Interviewer: The target is the Up-regulated in Daf-2 domain-containing protein from Caenorhabditis brenneri.

Target sequence: MSDQPYQKAPSDLFVNERKAKVSLMNGSNILFMARVCYQYTGQTPQFSKFMVIAPGEWVTAFDPITYWTGVGTSGQIQWKIQGIRLEESHSDNDLTIKYNGKAYTHGGLMQTNGGAWMTHNLWAGDEGRWIELTLGQPNGRISSPVIGSEDWPFTDA

Starting minibinder: DEALKRFLAKLDEKKGIKVVDKDAISDDISFFKLSDGSSLIYDSTADTVFIFKTSGKVEVYEL

Modelled complex:
């Protein structure tokens, strides 16, 4: 039994620092340049790099994020998805972007809920697990192991 | 924007690549068309440049 879990703390009366991983998937049918924004109350917000994500593709946004649980914690976990649509173009002009042999036009910035931070808390059971964000039209989605999924509007700012 | 100006100056100096057009995507995100046919997106919040090469590759630079 060489891989037995190490001892847990005797109780959840303490503040516990926890880590999780975050992915972003493109659930739409167009190319996106997108990122995840993360904030735990009282901490500096973290912004992932923008990443080019093809339809159906996912990328790691954070490995890891940090959050806290336990008695006396009052922090909330807040999220945003931001994205720039790259829509395939039939014309080729000075404002088009070439990518993988095709031309695209960029859209404006899209954000969940008009750019407001959206709350989705994490729990002890989420530790070490993937928190899965998906962008799509008209909604972004977060899915976490413990409390499941939530949708947020994902629209032009 | 000072970091972006230095980056663009080096691109001209080292590779002869100049900005030929520009557009605003948002207050913090700008688009630039480059003289070699590539396209540049600048994120001023993270001081990050994305260059979409005509080959289809995306190059990412942290300024």
């Amino acid at each position: 039994m060489s891989d037995q879990p190490y001892q847990k703390a005797p109780s959840d009366l303490f503040v516990n620092e926890r880590k999780a991983k975050v992915s972003l998937m493109n659930g739409s049918n167009i190319l996106f340049m997108a990122r995840v924004c993360y904030q735990y109350t009282g901490q500096t917000p973290q912004f992932s790099k923008f990443m080019v994500i093809a339809p159906g593709e996912w990328v790691t946004a954070f490995d890891p994020i940090t959050y806290w649980t336990g008695v006396g914690t009052s922090g909330q976990i807040q999220w945003k998805i931001q994205g720039i649509r790259l829509e395939e173009s039939h014309s080729d002009n000075d404002l088009t972007i070439k990518y993988n042999g095709k031309a695209y036009t960029h859209g404006g910035l899209m954000q969940t809920n008009g750019g407001a931070w959206m709350t989705h808390n994490l729990w002890a059971g989420d530790e070490g697990r993937w928190i899965e964000l998906t962008l799509g039209q008209p909604n972004g989605r977060i899915s976490s192991p413990v409390i499941g999924s939530e949708d947020w509007p994902f629209t032009d700012a | 924007d000072e970091a972006l100006k230095r980056f663009l100056a080096k691109l001209d100096e080292k590779k002869g690549i100049k900005v030929v057009d520009k557009d605003a995507i948002s207050d913090d995100i700008s688009f630039f068309k480059l003289s070699d046919g590539s396209s540049l997106i600048y994120d001023s919040t993270a001081d990050t440049v994305f260059i979409f090469k005509t080959s289809g590759k995306v190059e990412v630079y942290e300024l």

Designer: Every structure and binding outcome here is a prediction from a modelled interface, not a measurement.

Interviewer: What is the predicted consequence of the binder mutation L4→I?

Designer: Essentially unaltered binding. This swaps similar hydrophobic side chains in the first helix, and neither version settles convincingly on the target. We keep the starting design.

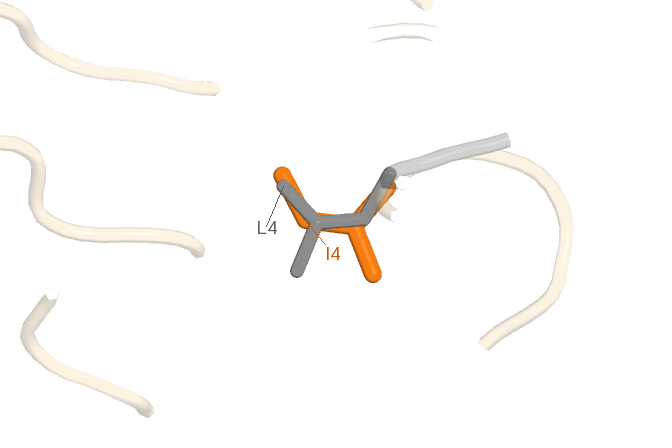
L4→I, with no target residue near enough to draw; close-ups show old side chains in gray, new ones in orange and target residues in blue. The close-ups each come from a single predicted structure, whose polar contacts are dashed; the text follows the consensus of the predictions, so the two can differ.

Interviewer: Can F31→L with D43→H be regarded as beneficial?

Designer: No, the pair is predicted to be detrimental. The second strand loses an aromatic ring and the third a negative charge. With no reliable placement before or after, contacts cannot explain the decline.

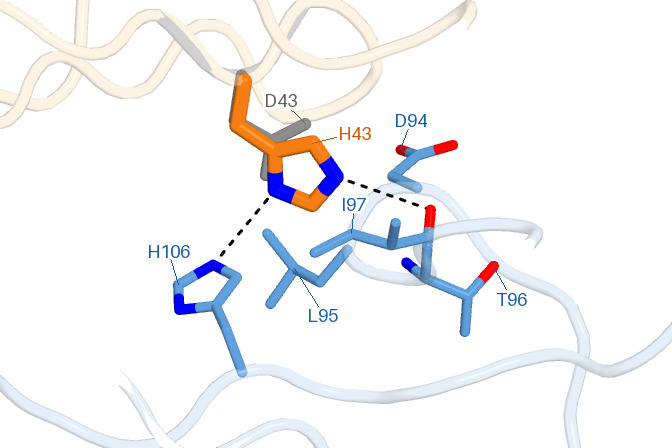
D43→H, with the old binder laid onto the new pose, near target D94, L95, T96, I97 and H106.

Interviewer: Does I29→M enhance binding?

Designer: No, predicted binding is about the same. Methionine is a more flexible hydrophobic residue for the second strand, but the binder's placement remains uncertain, so I29 stays.

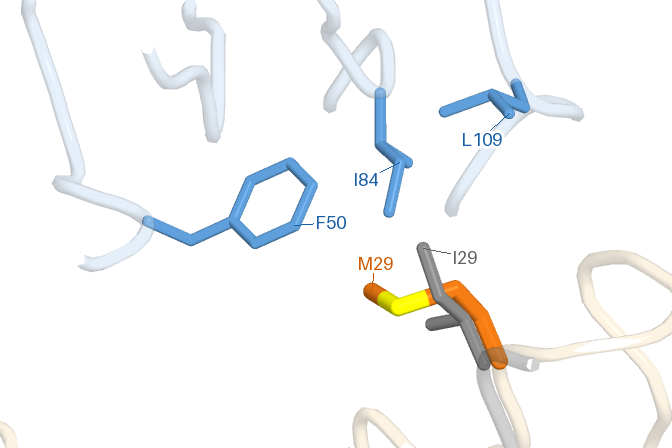
I29→M beside target F50, I84 and L109.

Interviewer: Consider I25→F. Does it raise, lower or preserve binding?

Designer: It lowers predicted binding. The first strand gains a bulky ring, but neither version docks dependably, so I cannot point to a contact that suffers.

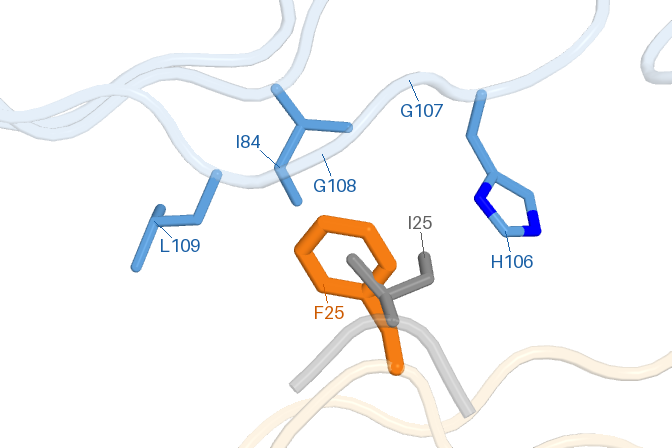
I25→F beside target I84, H106, G107, G108 and L109.

Interviewer: Which way does F50→Y move binding?

Designer: It raises predicted binding greatly, and a well-defined complex appears. The binder's Y50, in the fourth strand, rests against target M33 and F50 and hydrogen-bonds to the backbone of that target F50. Tyrosine keeps the ring and adds a hydroxyl, which plausibly fixes the binder in one orientation. This becomes the best design so far.

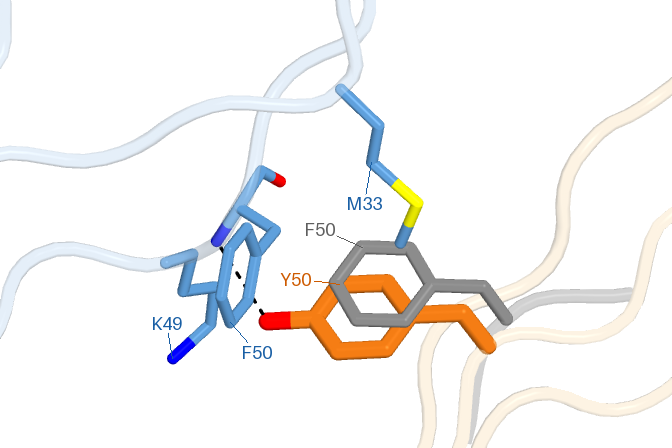
Binder F50→Y beside target M33, K49 and F50.

Interviewer: With Y50 in place, what does V60→Q do?

Designer: It sharply reduces predicted binding. Both side chains lie against target K49 from the fifth strand, so the contacts don't explain the drop. Valine may better suit the strand and the hydrocarbon stem of that lysine. V60 stays.

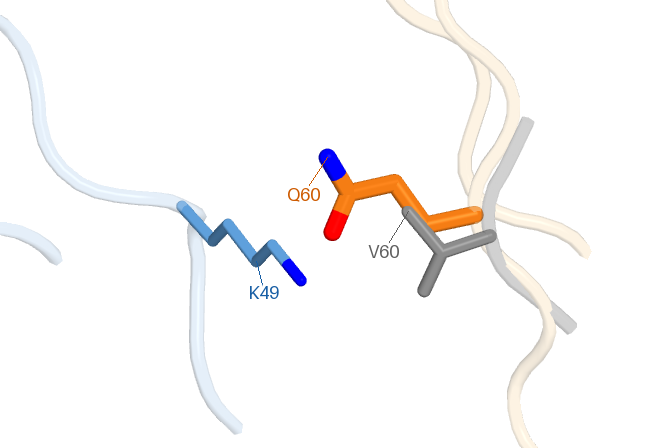
V60→Q beside target K49.

Interviewer: Is F31→R beneficial?

Designer: No, it is predicted to be highly detrimental. The binder's F31 nestles against target L95, I97 and H106, and with arginine the complex is no longer well defined. A flexible, charged side chain is probably a poor match for this largely hydrophobic patch.

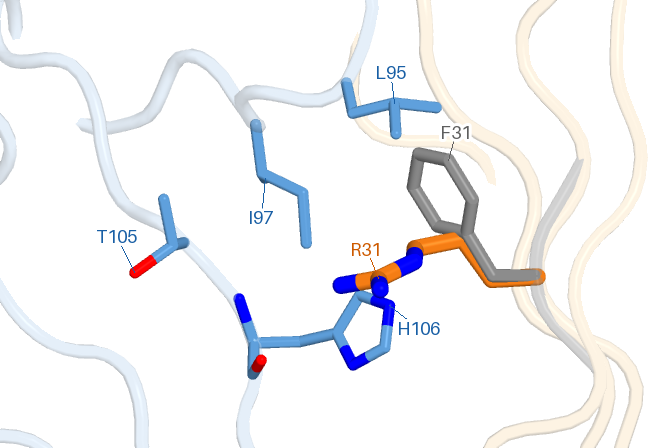
F31→R, with the variant laid onto the earlier pose, near target L95, I97, T105 and H106.

Interviewer: Does F31→T enhance binding?

Designer: No, predicted binding falls steeply, and the docking again becomes uncertain. Threonine is uncharged and comfortable in strands, but likely too small to cover target L95, I97 and H106 as the ring does. We keep F31.

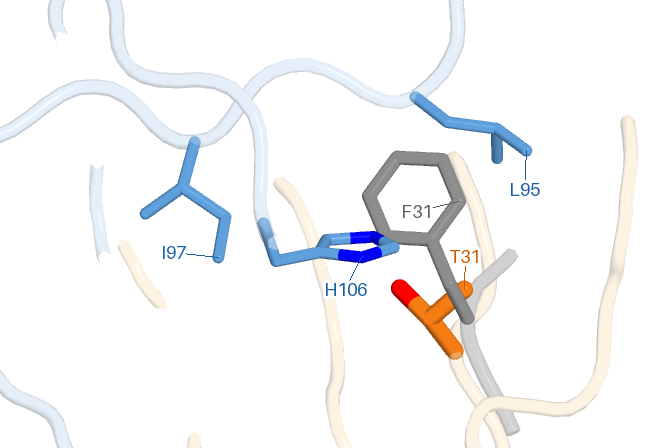
F31→T beside target L95, I97 and H106.

Interviewer: Consider I25→L together with I29→L. What happens?

Designer: They lower predicted binding greatly. Binder I25 touches target I84, H106 and G108, while I29 meets target F50, I84 and L109. The double leucine version has no dependable placement. Leucine is similarly hydrophobic but branches differently, so shape or strand preference may matter, though I cannot say at which position.

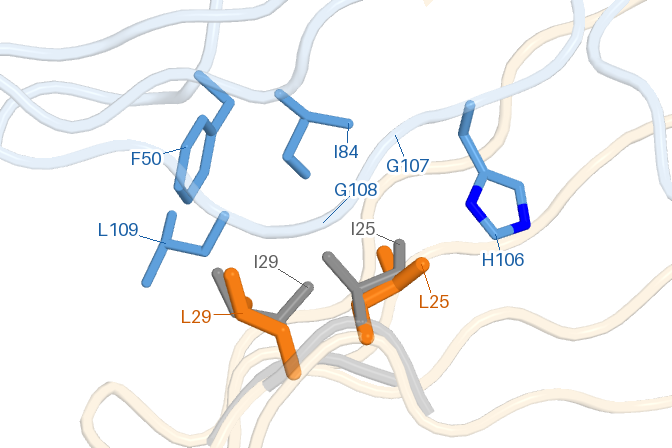
I25→L and I29→L beside target F50, I84, H106, G107, G108 and L109.

Interviewer: Does T45→I raise, lower or preserve binding?

Designer: It roughly preserves predicted binding. Either residue leans on target F47 from a binder loop, and the extra hydrophobicity seems to add little. The best design so far keeps T45.

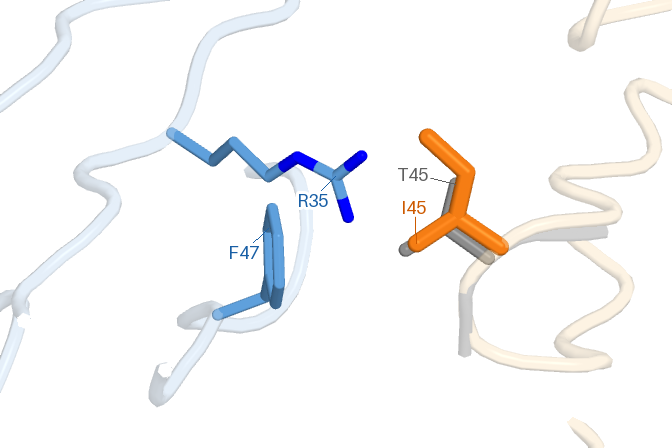
T45→I beside target R35 and F47.

Interviewer: How would you summarise I25→S with T45→S?

Designer: Much weaker predicted binding, with no trustworthy docking. The binder's I25 had covered target I84, H106 and G108, and T45 had touched target F47. Small, polar serines offer less hydrophobic surface at both sites. I suspect position 25 matters more, but this step doesn't separate them.

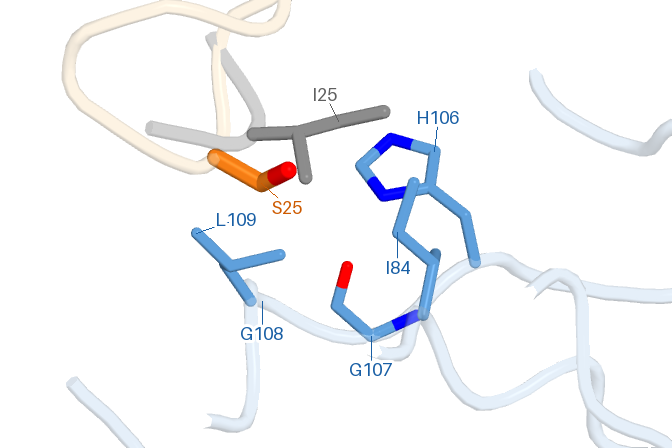
I25→S, with the variant laid onto the earlier pose, near target I84, H106, G107, G108 and L109.

Interviewer: Can D21→Y with S39→A be regarded as beneficial?

Designer: Yes, the prediction improves. In the first strand, binder D21 touches target L95 but sits near the negative charge of target D94. Y21 removes that likely repulsion and lies against both. In the third strand, A39 gives up serine's hydrogen bond to the target T96 backbone while still touching target I97. Binder K33 also gains a hydrogen bond to the target N93 backbone. Neither mutation can take sole credit, and both enter the best design so far.

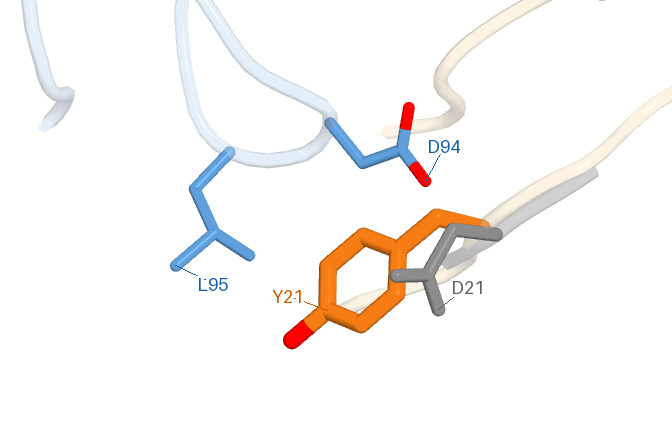
D21→Y beside target D94 and L95.

Interviewer: Does I41→V with D43→N enhance binding?

Designer: No, it greatly reduces predicted binding and leaves the placement unresolved. In the third strand, binder I41 contacts target M33, while D43 forms a salt bridge with target R35 and touches target F50. Valine shortens the hydrophobic reach and asparagine removes the charge. Either could be responsible, and neither is kept.

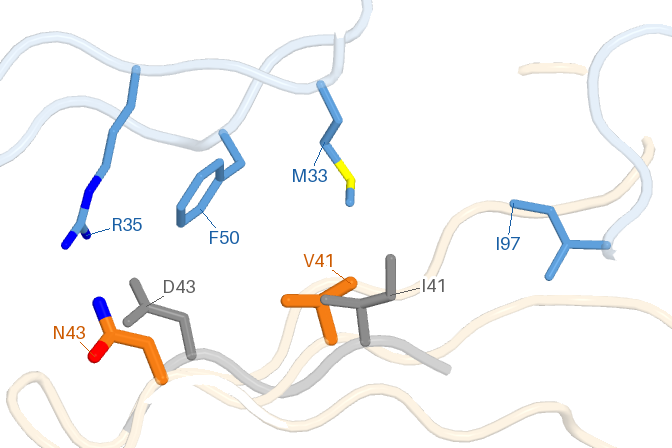
I41→V and D43→N beside target M33, R35, F50 and I97.

Interviewer: Consider F31→Y. What is the effect?

Designer: It raises predicted binding. The ring still sits against target L95, I97 and H106, and Y31 adds hydrogen bonds to the backbone of target D94 and T96. Elsewhere, binder G56 gains a backbone-to-backbone hydrogen bond with target N100, while binder K33 loses its bond to target N93. The gain probably comes from adding a polar anchor without sacrificing the ring. This is now the best design so far.

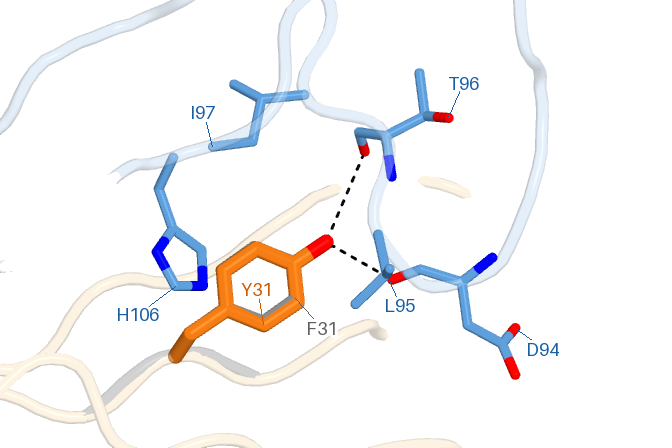
F31→Y beside target D94, L95, T96, I97 and H106.

Interviewer: Do D23→S and A39→E together raise, lower or preserve binding?

Designer: They lower predicted binding sharply, and no clear complex remains. Binder D23, in the first strand, hydrogen-bonds to target H106, which serine may be too short to reach. Glutamate brings bulk and charge where A39 meets hydrophobic target I97. Both explanations are plausible, and we keep D23 and A39.

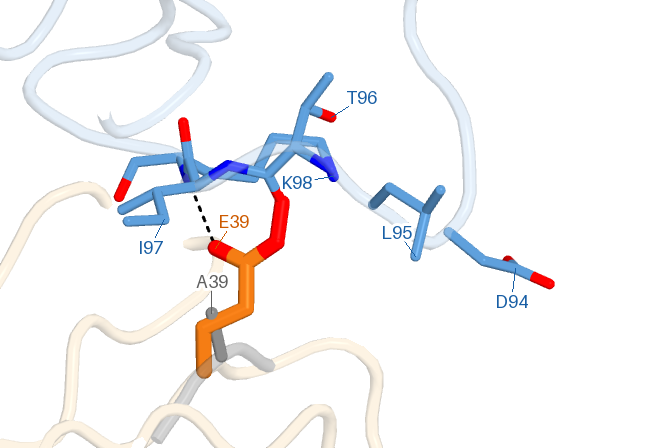
A39→E beside target D94, L95, T96, I97 and K98.

Interviewer: What is the consequence of Y31→N?

Designer: Greatly reduced predicted binding, without a reliable docking. Asparagine can form hydrogen bonds, but probably cannot span target L95, I97 and H106 while reaching the backbone of D94 and T96. Together with arginine and threonine, it suggests that this position needs an aromatic ring. Y31 stays.

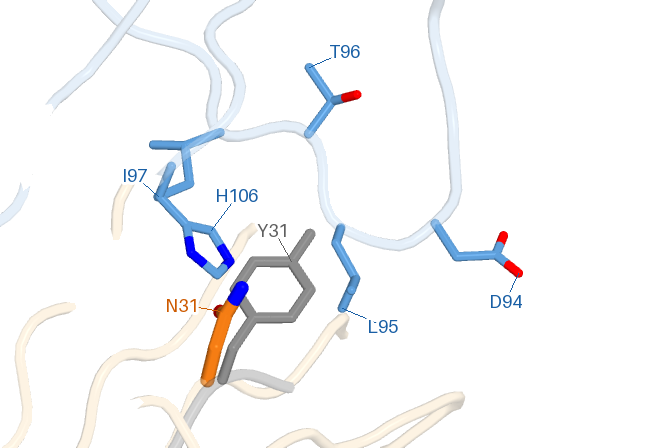
Y31→N beside target D94, L95, T96, I97 and H106.

Interviewer: Which design is best overall?

Designer: The one carrying F50→Y, D21→Y, S39→A and F31→Y. Its modelled interface is well defined, and its predicted binding is far better than at the start.

Final sequence: DEALKRFLAKLDEKKGIKVVYKDAISDDISYFKLSDGSALIYDSTADTVYIFKTSGKVEVYEL

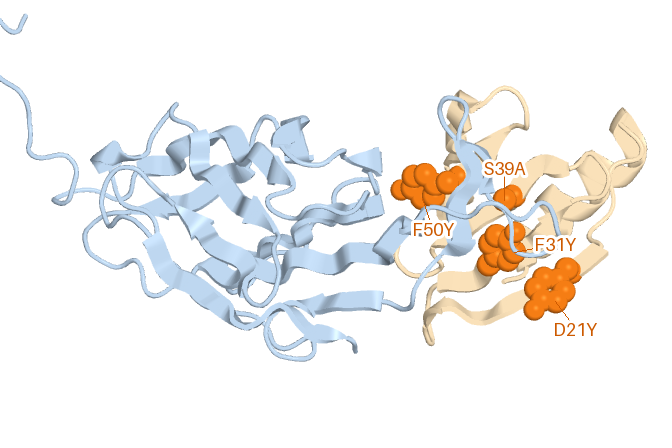
The final complex, with the target pale blue, the binder pale orange and side chains that differ from the start as orange spheres.

Interviewer: What does this target want from a binder?

Designer: The predictions favor a sheet face whose tyrosines combine hydrophobic contact with hydrogen bonds to the target's backbone. Binder Y50 does this at target M33 and F50. Binder Y31 covers target L95, I97 and H106 while bonding to D94 and T96. Each outperforms phenylalanine as a single mutation.

Around them, the models favor keeping binder I25 and I29 near target I84 and L109, I41 against M33, and V60 against K49. Polar support comes from binder D43 pairing with target R35 and binder D23 bonding to target H106. An uncharged Y21 beside target D94 and a small A39 against target I97 are favored together. Apart from V60, the evidence for these supporting residues in the docked complex comes from paired mutations, so their individual importance is less certain.

Binder F52 also touches target M33, V52, I97 and Y99, and binder E62 forms a salt bridge with target K49, though no step varies either. Binder position 45 accepts threonine or isoleucine.

The predictions argue against small polar or charged replacements for the ring at binder position 31, and against glutamine at 60. They also suggest caution about reshaping the isoleucines, removing the charges at 23 and 43, or placing an acidic side chain beside target D94 or I97.